# Mutations in a minibinder against a uL15/eL18 domain protein

The target was the large ribosomal subunit protein uL15/eL18 domain-containing protein.

Target sequence: MGVDLKSGGRQRKSHRTAPKSNNVYLKLLVKLYSFLVRRTDSKFNKVILKRLFMSKINRPPLSLSRLGRYMEGKDGQIAVVVGTITDDVRLYEVPKLRVCALRFTETARARILKAGGEILTFDQLALQAPTGANTCLLRGRKNAREAVRHFGPAPGVPHSHTKPYVRSKGRKFEKARGRRSSKGYKC

Starting binder sequence: SEEAERRMERLLRRIRREIREKVERGEDLKELFEKIVREVREFIRENRGNKELALEFVEMVAAGSFFIVEDESPEFYRFLDRLFDVFEEEQRQ

The predicted pose of the binder on its target:
């Protein structure tokens, strides 16, 4: 039940033989970094722990195009992302990157490896940069989340596309006719 | 130094292998943990002039153990604490 939600939705995984669910792995990472923060003064570990506690809203995915742009001028550094790396089909050339992340989409993984890059898990990161030497901590943009759609000019302002705050998300309010585009009434 | 870093890497690989083998066999880890703590202390003593390397080694052993030993027992956490306790003790000398 909860494992299905944490693993990025239920997958048809009839072939798994020695699996750790994303929930178990994430739990282990939290335990590790909680312990390290208690026993060390590493700011790198504190930031990682803080991000591991962040909700999905605060851990948006990072596309390959943004990853490449953020790593410009940082030759040889390992990009560390507490989150998911996604592919960007608009990106024609993927630069050679060394990336550590919680998850990679299959297409993103393939493209990183094809470009001659390297993918690391957090245990491999611990072997190569336990204190964060030669790493760059990155984070995806939060501007795509639902709350951000409510920022900006008031909904009644001409040419405003700001989503109004309503008292409920039910069919009497946000999903009412005239408020939801998916049902032909909103917009 | 390069020699100390290479020895650290060999120790890390061996430590990970030994823990993994006992976990796969379902064997008790207490004696192995005590051995590892002694080996960590020896490494720290051999490299007293390099506090950064010693701390890296301790952190690498701790992190590697978390991903192999999925047991959250008090014995496991005592082992992890002893790794850092040993580091702190040797820094005071």
């Amino acid at each position: 039940m909860g494992v299905d939600l944490k693993s990025g939705g239920r997958q048809r995984k009839s072939h798994r033989t020695a699996p750790k669910s994303n929930n178990v792995y994430l739990k282990l990472l939290v335990k590790l970094y909680s312990f390290l923060v208690r026993r060390t003064d590493s700011k790198f570990n504190k930031v990682i722990l803080k991000r591991l506690f962040m909700s999905k809203i605060n851990r948006p995915p990072l596309s390959l195009s943004r990853l490449g742009r953020y790593m410009e001028g940082k030759d040889g550094q390992i990009a560390v992302v507490v989150g998911t790396i996604t592919d960007d089909v608009r990106l024609y050339e993927v630069p050679k990157l060394r990336v550590c992340a919680l998850r990679f989409t299959e297409t993103a993984r393939a493209r990183i490896l094809k470009a001659g890059g390297e993918i690391l898990t957090f245990d491999q990161l611990a072997l190569q940069a336990p204190t964060g030497a030669n790493t760059c901590l990155l984070r995806g943009r939060k501007n795509a989340r639902e709350a951000v759609r409510h920022f900006g000019p008031a909904p009644g302002v001409p040419h405003s596309h700001t989503k109004p705050y309503v008292r409920s998300k039910g069919r009497k309010f946000e999903k009412a006719r005239g408020r939801r585009s998916s049902k032909g009434y909103k917009c | 130094s390069e020699e100390a870093e290479r020895r650290m890497e060999r120790l890390l690989r061996r430590i990970r292998r030994e823990i993994r083998e006992k976990v796969e066999r379902g064997e008790d880890l207490k004696e192995l943990f005590e051995k590892i703590v002694r080996e960590v202390r020896e490494f720290i003593r051999e490299n007293r002039g390099n506090k950064e390397l010693a701390l890296e080694f301790v952190e690498m052993v701790a992190a590697g153990s978390f991903f192999i030993v999925e047991d959250e027992s008090p014995e496991f956490y005592r082992f992890l604490d002893r790794l850092f306790d040993v580091f702190e003790e040797e820094q005071r000398q």

All structures and binding outcomes below were computed, not measured.

## Design 1: M60R

The predicted effect of M60R on binding was favorable. In the starting binder, M60 on helix 3 rested against target P130. Arginine instead formed a hydrogen bond to the backbone of target L127, near the end of a helix. Carbonyl groups at helix ends often lack partners, so a long side chain that donates hydrogen bonds may have suited this spot. The M60R design became the parent, the best design so far and the basis for further mutation.

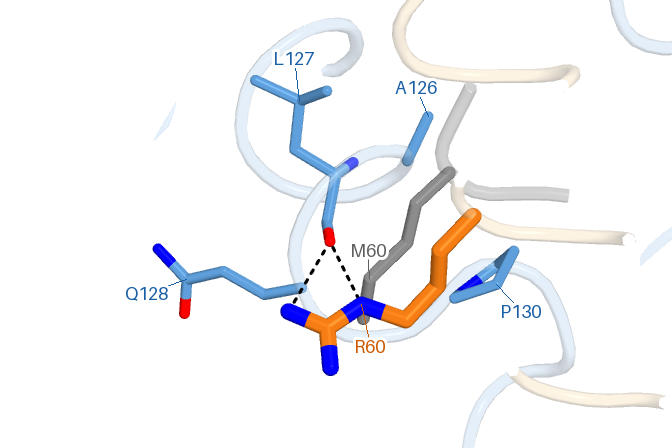
M60R is shown with the old side chain in gray, the new one in orange, and target A126, L127, Q128 and P130 in blue. In every panel, a dashed line is a polar contact in that particular model; the text goes by what most predictions agree on, which may be fewer bonds.

## Design 2: F66W

Relative to the parent, F66W was predicted to bind far worse. Binder F66, on helix 3, lay against target K31 and L32, but the tryptophan variant could not be placed reliably on the target. Although the mutation preserved aromatic character, the larger indole may not have fitted the space available to a phenyl ring. F66 was retained.

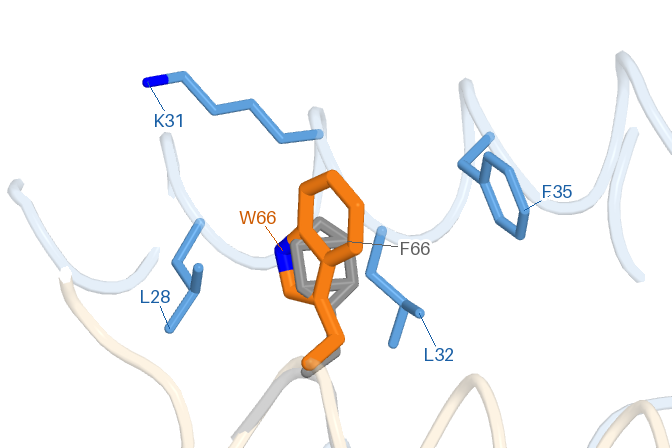
F66W is overlaid on the parent's pose beside target L28, K31, L32 and F35.

## Design 3: F67A

F67A amounted to a large setback in predicted binding. From helix 3, binder F67 contacted target L28, L29, L32 and D123, a mostly hydrophobic patch. With alanine, no dependable binding arrangement emerged. Replacing the ring with so short a side chain probably left the leucines poorly covered, and the mutation was dropped.

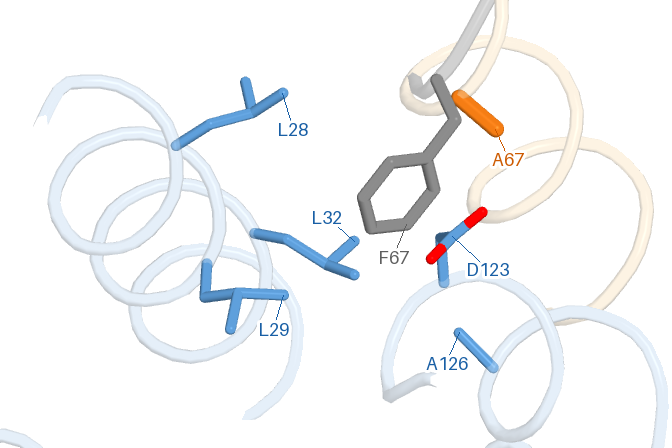
F67A is superimposed on the parent's pose near target L28, L29, L32, D123 and A126.

## Design 4: L80M

The L80M variant was predicted to bind the target about as well as the parent. Binder L80, on helix 4, leaned on target F35, and methionine preserved that contact, although binder F67 lost its contact with target L28. A flexible nonpolar chain of similar volume seemed an adequate substitute for leucine. With no clear gain, the parent kept L80.

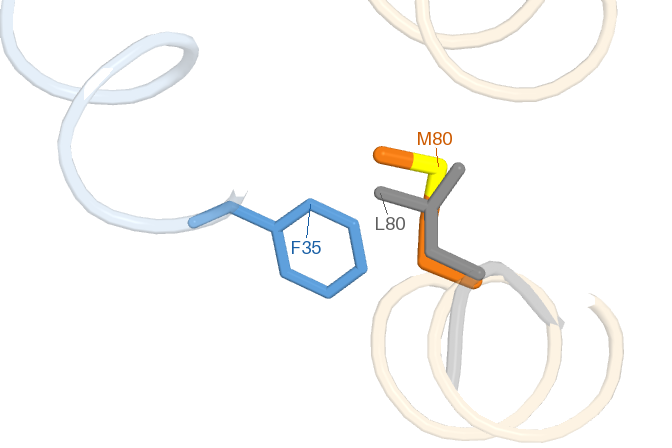
L80M is shown next to target F35.

## Design 5: L80Y

The computed outcome of L80Y for engagement of the target was a large loss. Leucine and methionine at this binder position had both met target F35, whereas tyrosine left the binder's placement uncertain. Together, these results suggested room for a medium-sized nonpolar chain but not for a rigid ring bearing a hydroxyl group. L80 again stayed.

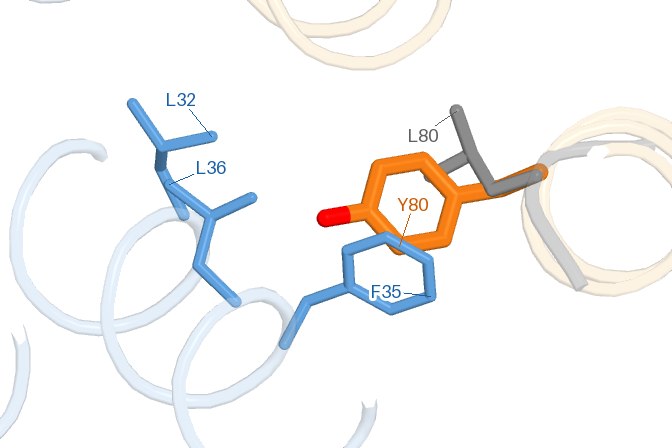
L80Y is laid onto the parent's pose alongside target L32, F35 and L36.

## Design 6: R60Y

The predicted effect of R60Y on binding was strongly unfavorable. The mutation removed the binder arginine that bonded to the backbone of target L127, and the resulting complex was poorly defined. Loss of that bond was unlikely to be the whole cause, because the starting methionine had also lacked it. The site may accept slender, flexible chains more readily than a broad ring. R60 was kept.

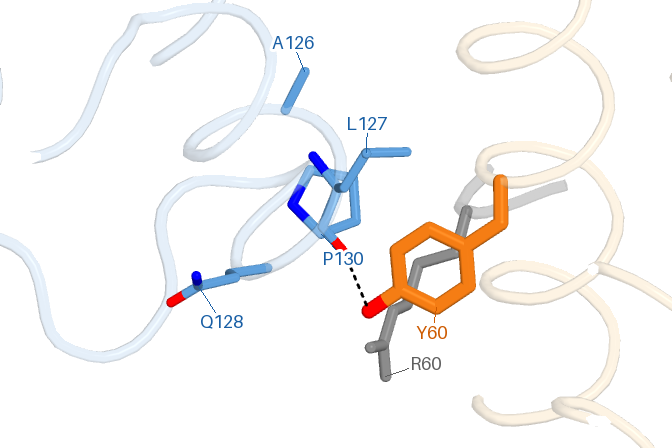
R60Y appears with target A126, L127, Q128 and P130.

## Design 7: K22R

Compared with the parent, K22R was expected to bind about equally well. Neither lysine nor arginine at this position on binder helix 1 made a consistent contact with the target. An exchange that conserved positive charge away from the interface presumably had little to alter, and it was not carried forward.

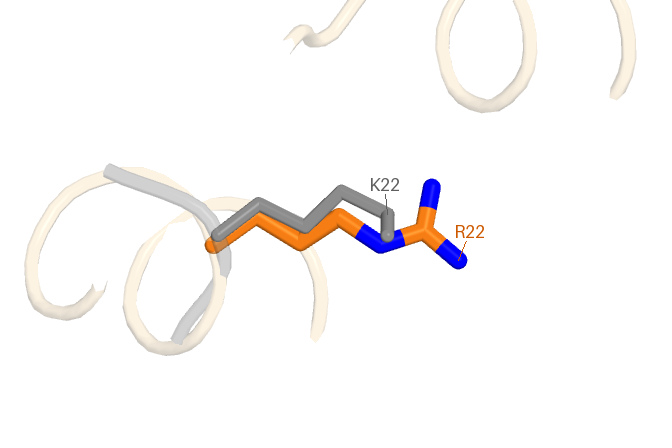
K22R is shown with no target residue near enough to be drawn.

## Design 8: F67K

F67K was, by prediction, a severe setback. It removed the binder ring that covered target L28, L29, L32 and D123, and no trustworthy placement was found for the variant. Lysine could in principle pair with target D123, but burying a charge among leucines is costly. Taken with F67A, the result pointed to a need for hydrophobic bulk, and the parent was unchanged.

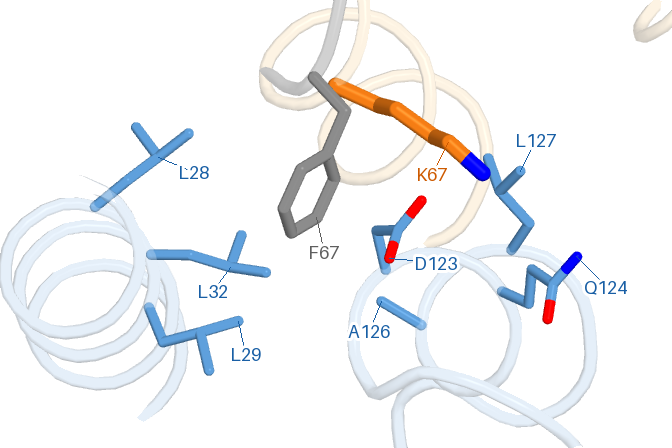
K67 of the F67K variant is overlaid on the parent's pose among target residues including L28, L29, L32 and D123.

## Design 9: E72L

The E72L variant was modelled as binding about the same as the parent. E72, in a binder loop, lay along target K31 and formed a salt bridge with it. Leucine gave up the charge pair and only grazed target L28 and K31. The contacts did not clearly explain why this cost so little, though slight nonpolar contact may have compensated. The parent retained E72.

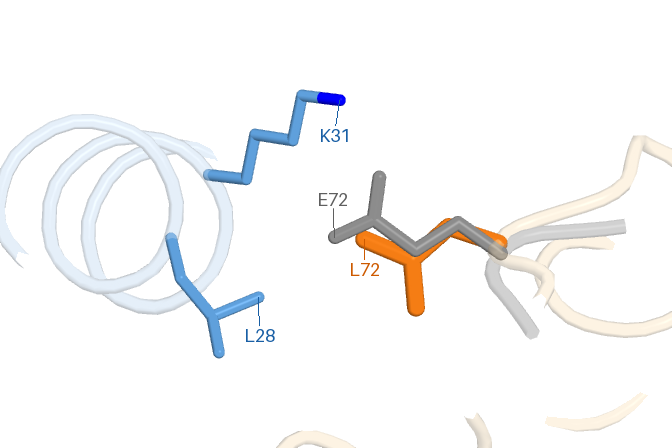
E72L is shown beside target L28 and K31.

## Design 10: F84R

For engagement of the target, the predicted outcome of F84R was a heavy loss. Binder F84, on helix 4, nestled against target F35, R39 and T40, while the arginine variant had no reliable bound position. The mutation probably both sacrificed aromatic packing and brought a positive charge close to target R38 and R39. It was discarded.

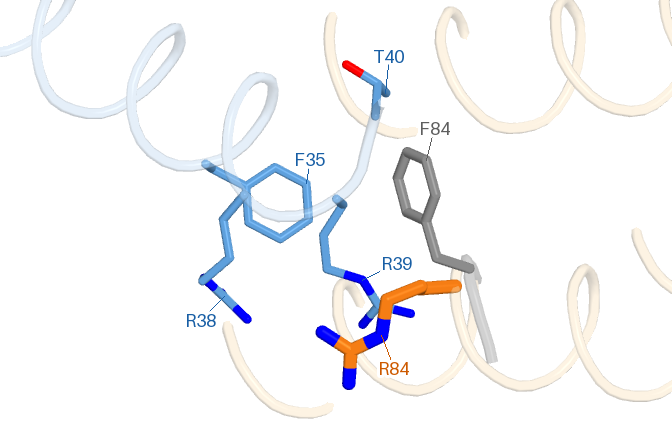
F84R is superimposed on the parent's pose with target F35, R38, R39 and T40.

## Design 11: D81W

The computed effect of D81W was highly unfavorable for binding. On helix 4, binder D81 formed salt bridges with target R38 and R39, along with a backbone hydrogen bond to R39. With tryptophan, the geometry of the complex became uncertain. A bulky neutral ring cannot pair with arginine as a carboxylate does, but this design did not separate the loss of charge from the gain in size. D81 remained.

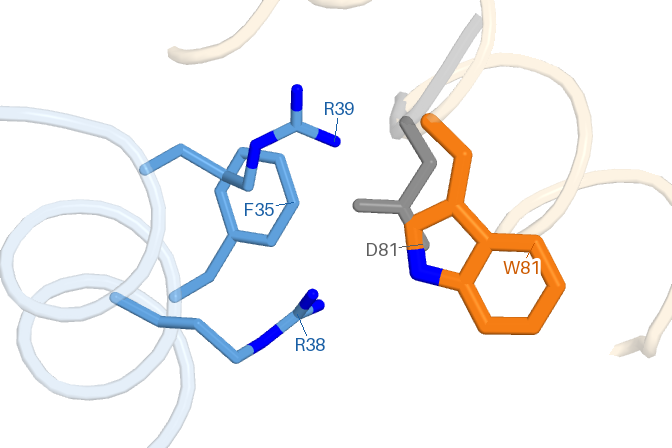
D81W is laid onto the parent's pose near target F35, R38 and R39.

## Design 12: F66I

Relative to the parent, F66I was expected to bind much more weakly. The binder's phenyl ring had covered target K31 and L32, and the isoleucine variant yielded no convincing complex. Isoleucine is hydrophobic, but it is shorter and branches close to the backbone. Since the larger tryptophan had also fared badly, the site appeared to depend on the particular shape of phenylalanine, which was kept.

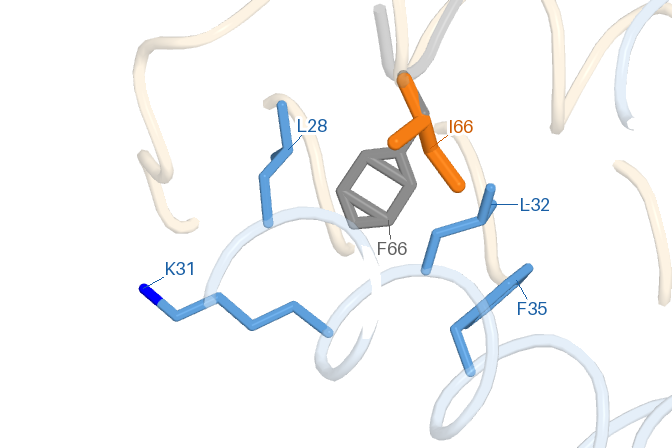
F66I is overlaid on the parent's pose next to target L28, K31, L32 and F35.

## Design 13: A62V

A62V amounted to an improvement in predicted binding. Binder A62, on helix 3, scarcely reached target F35, whereas valine packed against its ring. The added methyl groups probably filled spare room around a residue already contacted by binder L80 and F84. A62V joined M60R in the new parent.

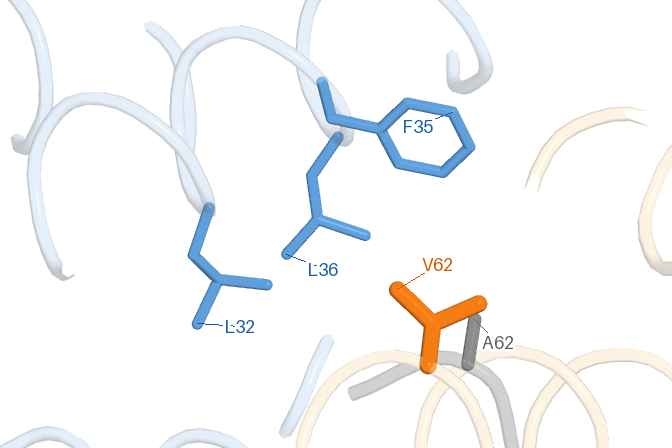
A62V is shown with target L32, F35 and L36.

## Design 14: E59M

The E59M variant was predicted to bind the target far better than the parent. E59, on binder helix 3, contacted target P130 in the parent. Methionine held that contact and also reached target T40. An uncharged, flexible chain could plausibly lie between these loop residues without the cost of stripping water from a carboxylate. The parent became M60R+A62V+E59M.

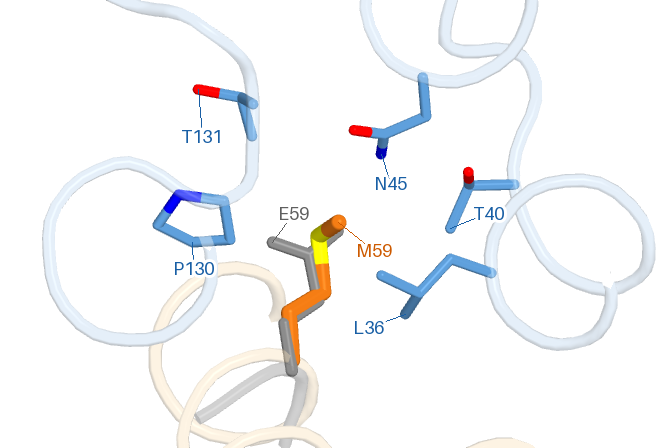
E59M appears among target L36, T40, N45, P130 and T131.

## Design 15: E72N

The modelled outcome of E72N for engagement of the target was a loss. Asparagine in the binder loop still lay against target K31 but could not form glutamate's salt bridge. Leucine had lost the same bridge without a clear penalty, albeit in an earlier parent, so charge alone did not explain both results. Perhaps asparagine offered neither the charge pair nor a nonpolar substitute for it. E72 was retained.

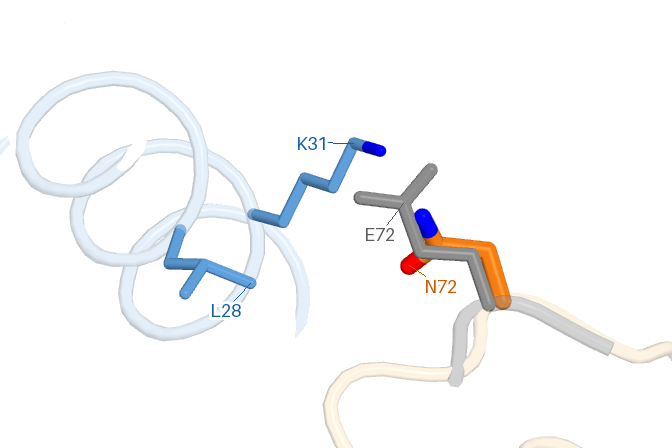
E72N is shown near target L28 and K31.

## M60R+A62V+E59M

The best design overall carried M60R+A62V+E59M. It was predicted to bind far better than the starting binder, and its interface was modelled with confidence.

Final binder sequence: SEEAERRMERLLRRIRREIREKVERGEDLKELFEKIVREVREFIRENRGNKELALEFVMRVVAGSFFIVEDESPEFYRFLDRLFDVFEEEQRQ

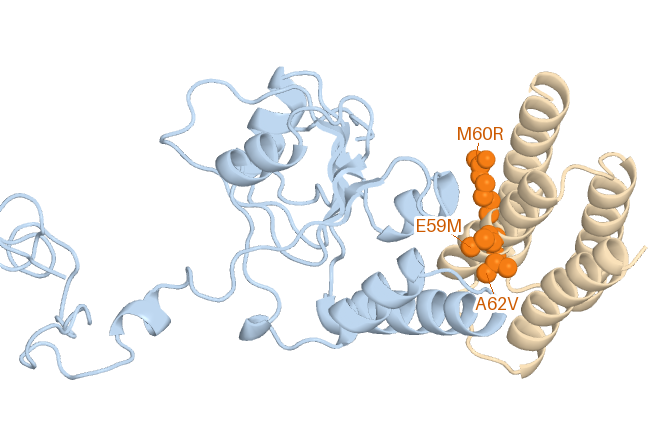
The whole final complex is shown with the target in pale blue, the binder in pale orange, and the side chains changed by M60R+A62V+E59M as orange spheres.

Against this target, the predictions favored a closely fitted hydrophobic center. Binder F66 and F67 covered the surface around target L28 and L32, while binder V62, Y77, L80 and F84 gathered around target F35. Phenylalanine outperformed every replacement tried at binder positions 66, 67 and 84, valine was preferred to alanine at 62, and either leucine or methionine served at 80.

Around that center, the predictions favored methionine at binder position 59, reaching target T40 and P130, and arginine at 60, bonding to the backbone of target L127. Acidic side chains matched the target's basic ones: binder D81 paired with target R38 and R39, and binder D85 and E88, which were never varied, also paired with R39. Near target K31, binder position 72 accepted glutamate or leucine but fared worse with asparagine.

The changes to avoid, according to the predictions, were reshaping binder F66, truncating F67, introducing positive charge at 67 or 84, and placing large aromatic rings at 60, 80 or 81.